Side chain changes in a minibinder against a bacterial DUF2442 domain-containing protein

The surface this binder covers on its target, a bacterial DUF2442 domain-containing protein, is made up of short strands, the loop leading into them and parts of both ends of the chain. The binder has 86 residues and meets it mainly with its own strands. All structures and outcomes here are computed rather than measured, so real binding may differ.

Target sequence: MKKHVVDDIRFETDNLLLRIDGEHKKFALKAISPLLANASPRERDTFEVSPSGYGIHWPLLDEDLSIDALLGIVDAPSWHRKSA

Starting binder: MRLFAVDLDLKTNKIYIIPALPPEPLSFEKEEDYFSGYVRVESTKALFKFVEKYKNSSPEIFVKKLMEFSKGYSKKEIEEALKLFQ

Modelled complex:
């Protein structure tokens, strides 16, 4: 059984909009990912939901977001920055 | 140590690496079309080097090596995961 069902993913100015487990959510990009906040529309729109629904991957940015972190189930530190 | 969720699409063999925060207890699951497991690794760089080395392995071998690479899985847990591929 999937960890989450994630769909309807889109961007509005500086926000990520998506539906998580049937509920529509809106997140400020600067709060969740500086990489996405500064990305081009093409980079933002190129994404894949992981098979289990645990997260979303942006291959052009090598950026990942955890769905549990977006939902605020726990305090969410910054994990989207990669140095390699 | 770093925690990640690693998803393997069993139809395409595509690998997804998602940071797992806060740390969850290590667990894994397999369905017909994917494997998903949490891993505890020394660094993001170490995990990506591992994936580059094993990305062309069969799903069963990849999972075996992944769980051996991670800290926190017992030999029994690895054997249990591998039985899901039989």
């Amino acid at each position: 059984m999937k960890k989450h069902v994630v769909d309807d993913i889109r961007f509005e100015t500086d926000n990520l909009l998506l539906r998580i487990d049937g509920e529509h959510k809106k997140f400020a990009l600067k709060a969740i990912s500086p990489l996405l906040a500064n990305a081009s529309p093409r980079e933002r729109d190129t994404f894949e939901v992981s098979p289990s629904g645990y997260g979303i991957h942006w291959p052009l940015l090598d950026e990942d977001l955890s769905i549990d972190a977006l939902l605020g189930i726990v305090d969410a530190p910054s994990w989207h920055r990669k140095s390699a | 140590m770093r925690l990640f969720a690693v998803d393997l699409d069993l139809k395409t063999n595509k690998i997804y690496i998602i940071p797992a925060l806060p740390p969850e207890p290590l667990s894994f699951e397999k369905e017909e079309d994917y494997f998903s497991g949490y891993v505890r690794v020394e660094s993001t760089k170490a995990l990506f080097k591992f994936v580059e080395k094993y990305k062309n392995s069969s799903p069963e071998i990849f999972v075996k090596k992944l769980m051996e690479f991670s800290k926190g899985y017992s030999k029994k847990e690895i054997e249990e995961a591998l039985k899901l591929f039989q």

At the outset, binder residues D7, Y16 and Y34 gather around the target loop from S50 to S52, while binder A5, I18, A20 and Y38 surround target Y54. Each change is made to the working design, the best so far, and judged against it.

Design 1. The predicted affinity conferred by P23D trails that of the starting binder by a wide margin. This loop proline has no lasting contact with the target, yet with aspartate the binder cannot be placed reliably. Contacts do not explain the loss, though the rigid proline ring may help shape the loop.

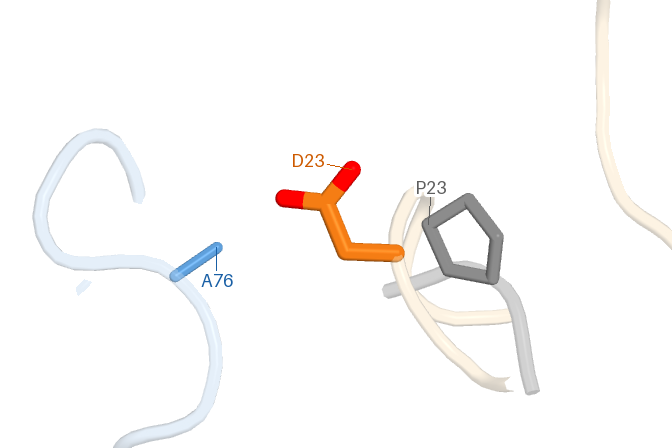
P23D near target A76, with the old side chain in gray, the new one in orange and the target's residues in blue. Each close-up shows one of several predicted models, with close polar atoms joined by dashes; the text counts only contacts that most of the models share.

Design 2. Under the D9T variant, interaction with the target is predicted to be disfavoured. D9, on the binder's first strand, only grazes target P51, but threonine leaves the binding mode uncertain. So light a contact hardly accounts for the result.

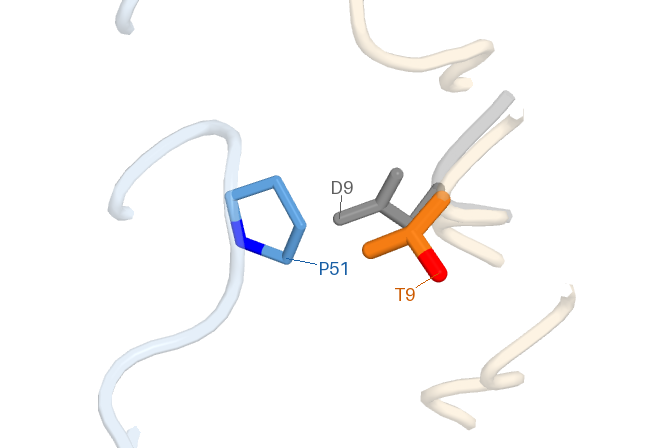
The D9T change beside target P51.

Design 3. L21V in the binder is expected to lower affinity for the target. The loop leucine rests against target W79, whereas valine meets target V74 instead. Both side chains are hydrophobic, so the longer reach of leucine is probably what matters.

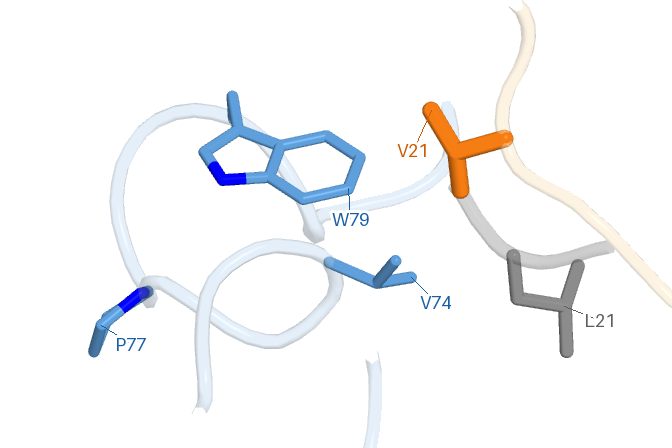
L21V with target V74, P77 and W79.

Design 4. Here is the call for F48R: predicted binding is up. On the binder's first helix, phenylalanine lies against target K82. Arginine forms a salt bridge with target D62, which apparently outweighs the cost of bringing a positive charge near that lysine. F48R is carried forward in the working design.

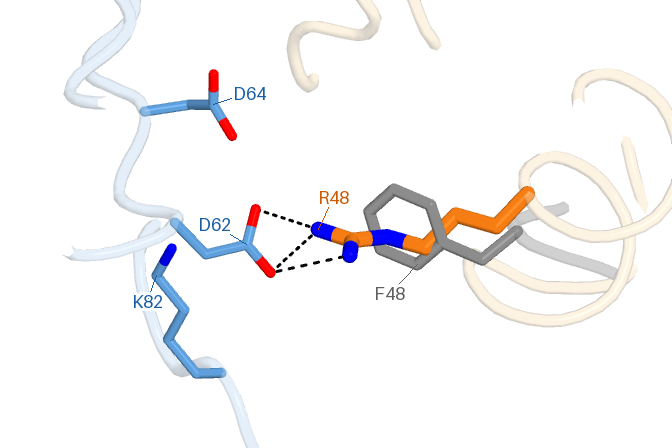
F48R with target D62, D64 and K82.

Design 5. The modelled affinity with D7N falls far below that of the working design. From the first strand, D7 sits against the target loop and hydrogen bonds to its S50 and S52, including the S52 backbone. With asparagine, no dependable complex emerges. The side chains are nearly the same size, which suggests that the loop needs the charged carboxylate as its hydrogen bond acceptor.

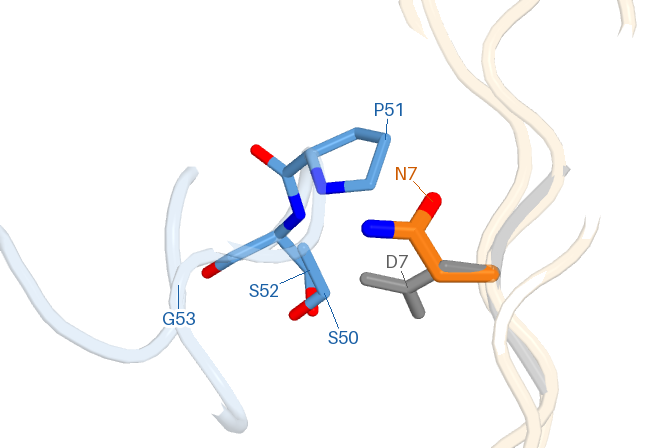
D7N laid onto the earlier design's pose, with target S50, P51, S52 and G53.

Design 6. With S36V, the computed interaction is essentially unaffected. Serine on the fourth strand skims target K3 and S52, and valine settles against S52. The binder shifts, its Y34 gaining a hydrogen bond to target K3 while bonds to target M1 and Y54 disappear. Gains and losses may cancel, and the change is not kept.

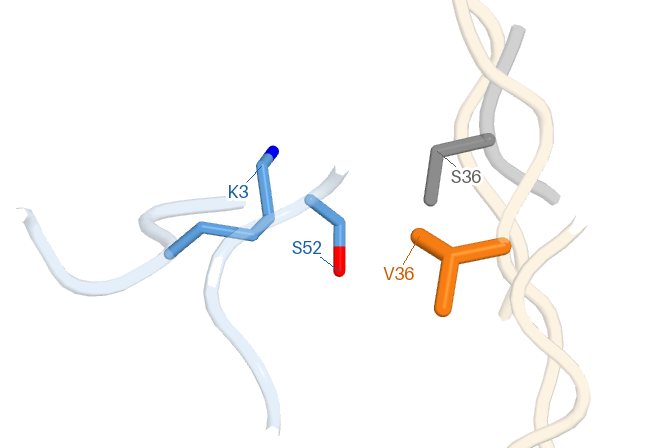
S36V beside target K3 and S52.

Design 7. I18L is expected to weaken binding. Isoleucine on the second strand covers target Y54, G55 and S66. Leucine keeps Y54 and G55 but exchanges S66 for target D64, and binder D7 loses its close fit against target S52. Since these side chains are isomers, the position of the branch seems to matter.

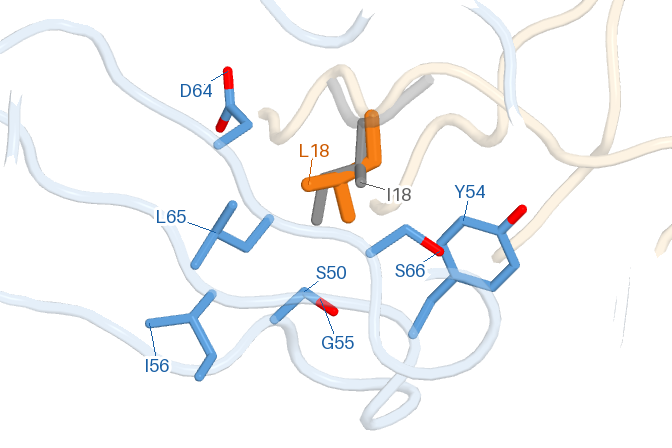
I18L among target Y54, G55, D64 and S66.

Design 8. For E29D, the prediction is that binding stays about flat. Glutamate on the third strand brushes target M1, K2 and S52, while the shorter aspartate hydrogen bonds to the M1 backbone. The binder also moves, and its L21 backbone loses a hydrogen bond to target Y54, perhaps offsetting the gain. The working design keeps E29.

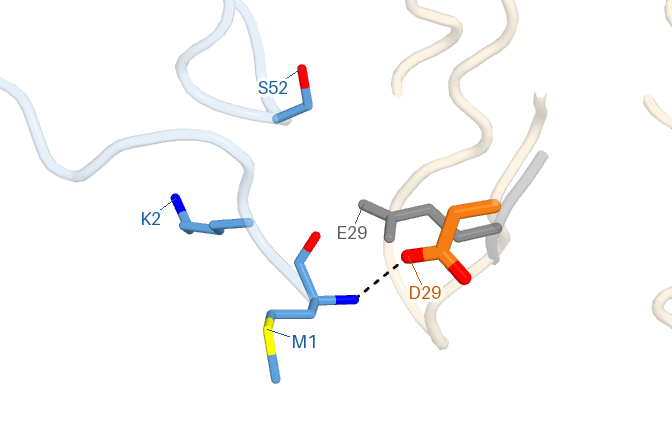
E29D with target M1, K2 and S52.

Design 9. The affinity predicted for Y38D lags far behind that of the working design. Tyrosine on the fourth strand leans on target K3 and Y54, and with aspartate the binder finds no convincing placement. A short, charged group is probably a poor partner for the target's aromatic ring.

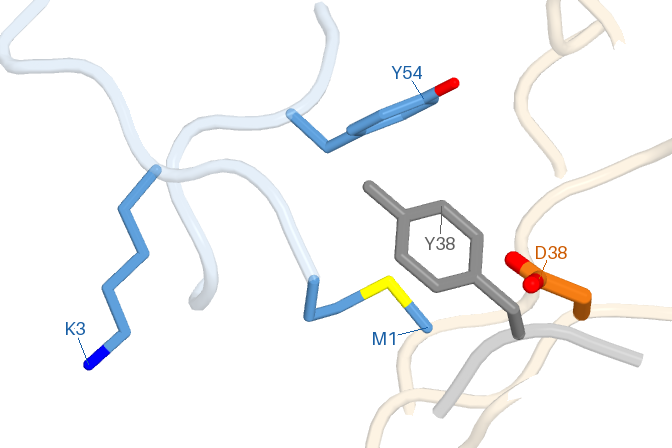
Y38D with target M1, K3 and Y54.

Design 10. Under Y16P, the modelled interaction is strongly disfavoured. Y16, on the second strand, hydrogen bonds to target E48 and lies across E48, S50, P51 and H57. With proline the arrangement of the complex is uncertain. Proline lacks both the aromatic ring and a backbone NH, so it may disturb the strand as well as the interface.

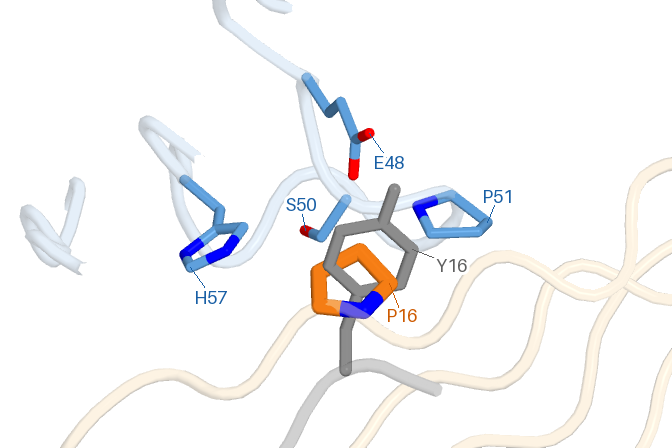
Y16P with target E48, S50, P51 and H57.

Design 11. K14R in the binder is expected to lower affinity sharply. Lysine on the second strand forms a salt bridge with target E48, and arginine keeps that bridge while also pressing against the glutamate. Elsewhere, binder P22 picks up target V74 and binder D7 loses its packing against target S52. These small differences do not readily explain so large a drop.

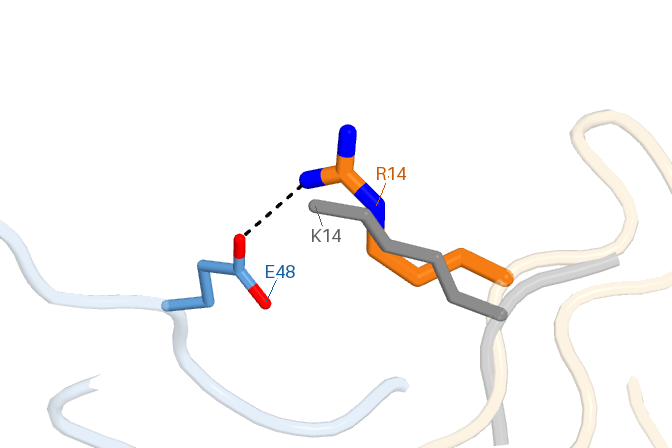
K14R beside target E48.

Design 12. The call for K14N is that predicted binding goes down. Short, neutral asparagine gives up the salt bridge to target E48 and makes no persistent contact in its place. That loss plausibly contributes, but charge cannot be the whole story, because arginine keeps the bridge and fares worse.

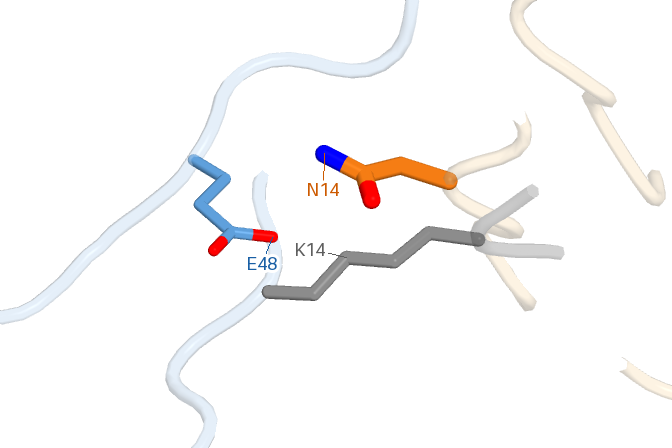
K14N beside target E48.

Design 13. The computed affinity conferred by Y16W trails that of the working design. Tryptophan still touches target E48, S50 and P51 and adds V49, but loses the E48 hydrogen bond and the contact with target H57. Binder D9 also comes away from target P51. A larger ring apparently cannot make up for tyrosine's particular fit.

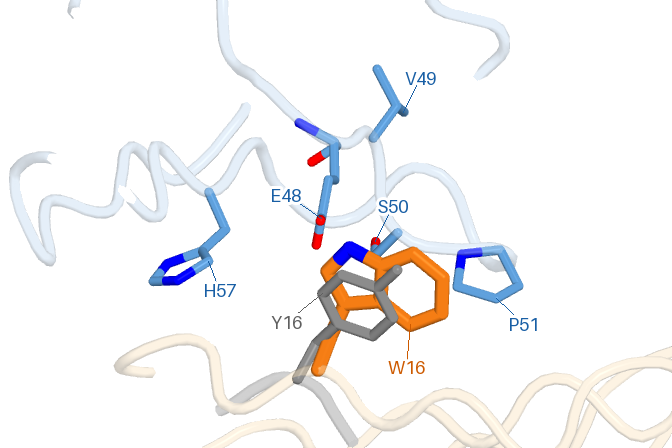
Y16W with target E48, V49, S50, P51 and H57.

Design 14. With Y16H, interaction is predicted to be heavily disfavoured. Histidine retains target S50 and P51 but reaches neither E48 nor H57, and the backbone hydrogen bond from binder L21 to target Y54 goes too. The smaller ring covers less of the site than tryptophan does, which may explain the heavier penalty.

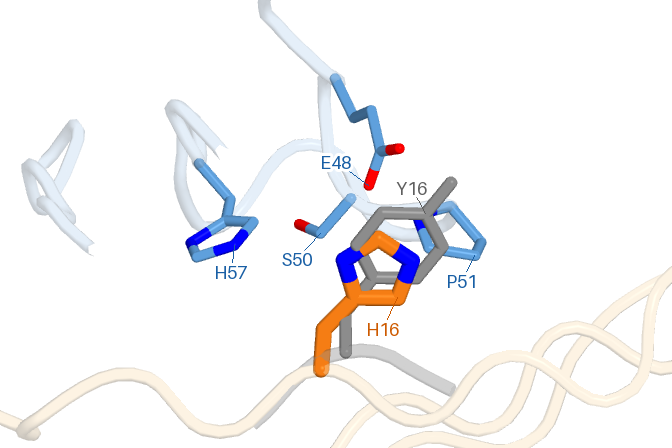
Y16H with target E48, S50, P51 and H57.

Design 15. E31D is expected to reduce affinity for the target. Glutamate on the third strand hydrogen bonds to the backbone of target M1, which aspartate scarcely reaches. The charge is unchanged, so length is the likely issue. A new contact between binder L21 and target D75 does not appear to compensate.

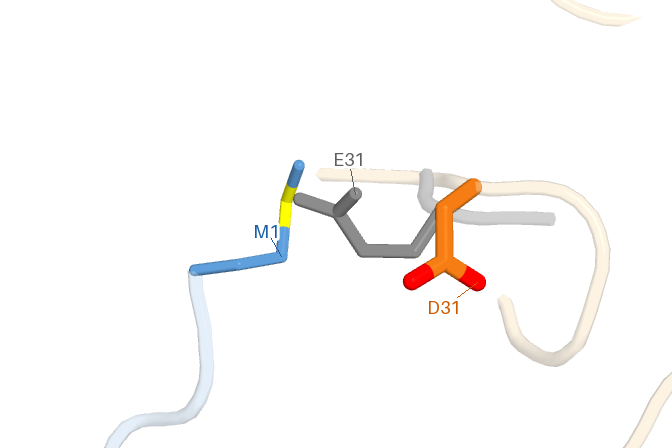
E31D next to target M1.

Design 16. Here is the prediction for Y38I: binding is up by a large margin. Isoleucine lets go of target K3 but stays against target Y54. Binder E24 now touches and hydrogen bonds to Y54, while hydrogen bonds from binder L21 to Y54 and from binder Y34 to target M1 are lost. Taken with Y38D, this suggests that a compact hydrophobic side chain suits the position, perhaps by covering Y54 while leaving room for E24. Y38I joins F48R in the working design.

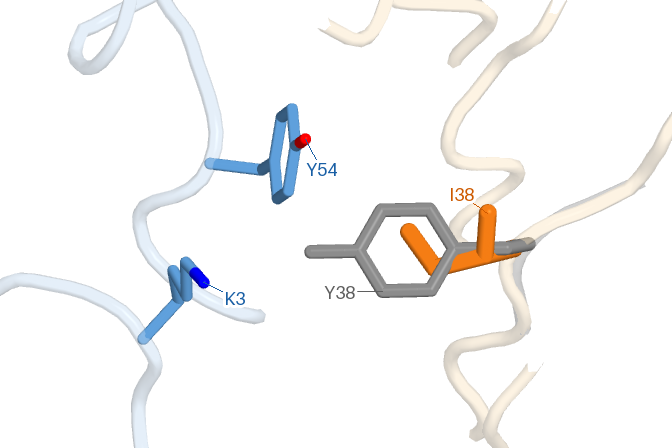
Y38I with target K3 and Y54.

Design 17. The affinity modelled for K14I falls short of that of the updated working design. Isoleucine generally suits a strand, but it cannot pair with target E48 as lysine does, and it finds no other stable contact. As with asparagine, the missing salt bridge is a plausible cost.

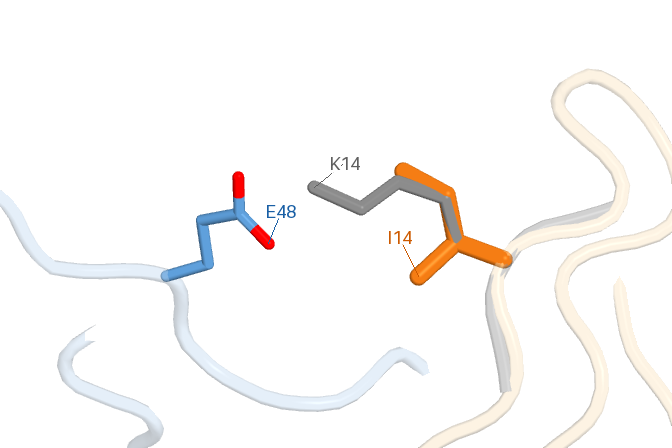
K14I beside target E48.

Design 18. Under the Y16A variant, the predicted interaction is much less favourable. Of tyrosine's partners, alanine keeps only target S50, and the neighbouring salt bridge from binder K14 to target E48 breaks. New contacts from binder P19 to target D64, and from binder Y34 to the backbone of target M1 and K2, do not rescue it. Tyrosine may both cover this patch and hold E48 in place for the lysine.

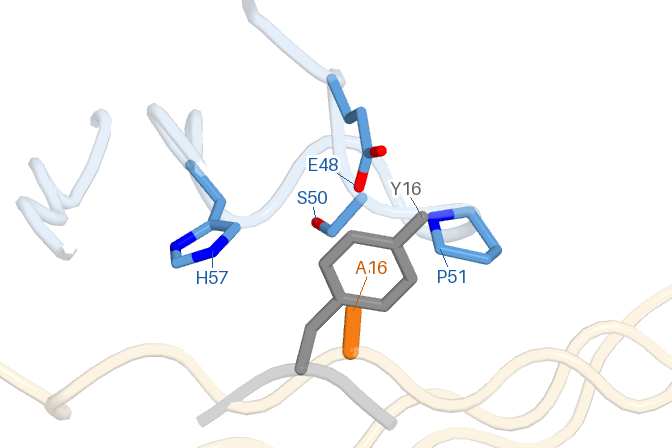
Y16A with target E48, S50, P51 and H57.

Design 19. P19W in the binder is expected to cut affinity severely. Proline on the second strand makes only glancing contact with target Y54 and S66. The tryptophan residue reaches target K82 and hydrogen bonds through its backbone to target D64, and binder P22 meets target D68. However, binder Y16 loses its hydrogen bond to target E48 and its contact with H57, and binder A20 leaves target Y54. The bulky ring seems to gain peripheral contacts at the expense of central ones.

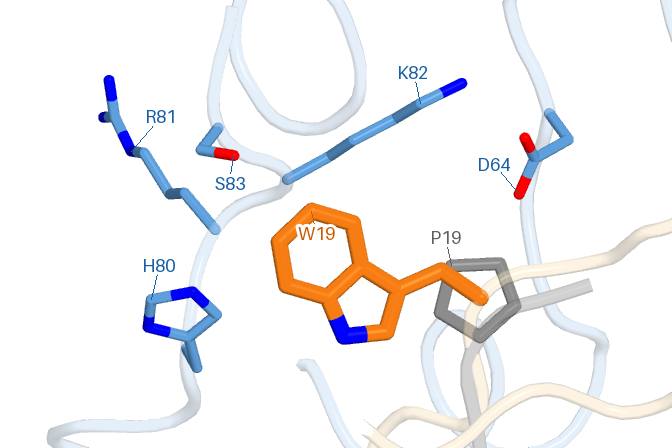
P19W with target D64, H80, R81, K82 and S83.

The best design overall is design 16, which carries F48R and Y38I. Its interface is modelled with confidence, and its predicted binding is far better than that of the starting binder.

Final binder: MRLFAVDLDLKTNKIYIIPALPPEPLSFEKEEDYFSGIVRVESTKALRKFVEKYKNSSPEIFVKKLMEFSKGYSKKEIEEALKLFQ

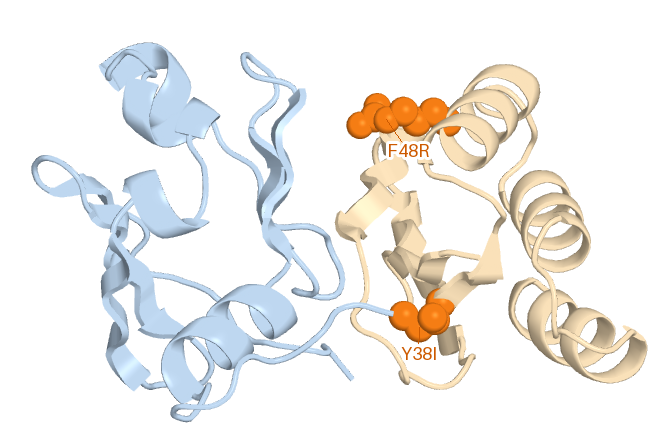
The whole final complex, with the target in pale blue, the binder in pale orange and the side chains changed by F48R and Y38I as orange spheres.

What the predictions favour against this target is a close fit to its loop from E48 to Y54. At binder position 7 that means an aspartate to accept hydrogen bonds from target S50 and S52. At position 16 it means a tyrosine, the only residue tried there that both hydrogen bonds to target E48 and reaches H57. Position 14 does best with lysine to pair with E48. Around target Y54, the preference is for compact hydrophobic side chains, with isoleucine at binder positions 18 and 38.

Toward the edges, the predictions favour binder arginine at 48 facing target D62, glutamate at 31 reaching target M1, and leucine at 21. Binder D9 and P23 are worth keeping despite their sparse contacts, while positions 29 and 36 tolerate the modest changes tried. The things to avoid are an aspartate at 38, a bulky ring at 19, and the assumption that a similar side chain will serve equally well, since D7N, K14R and I18L all lower predicted affinity.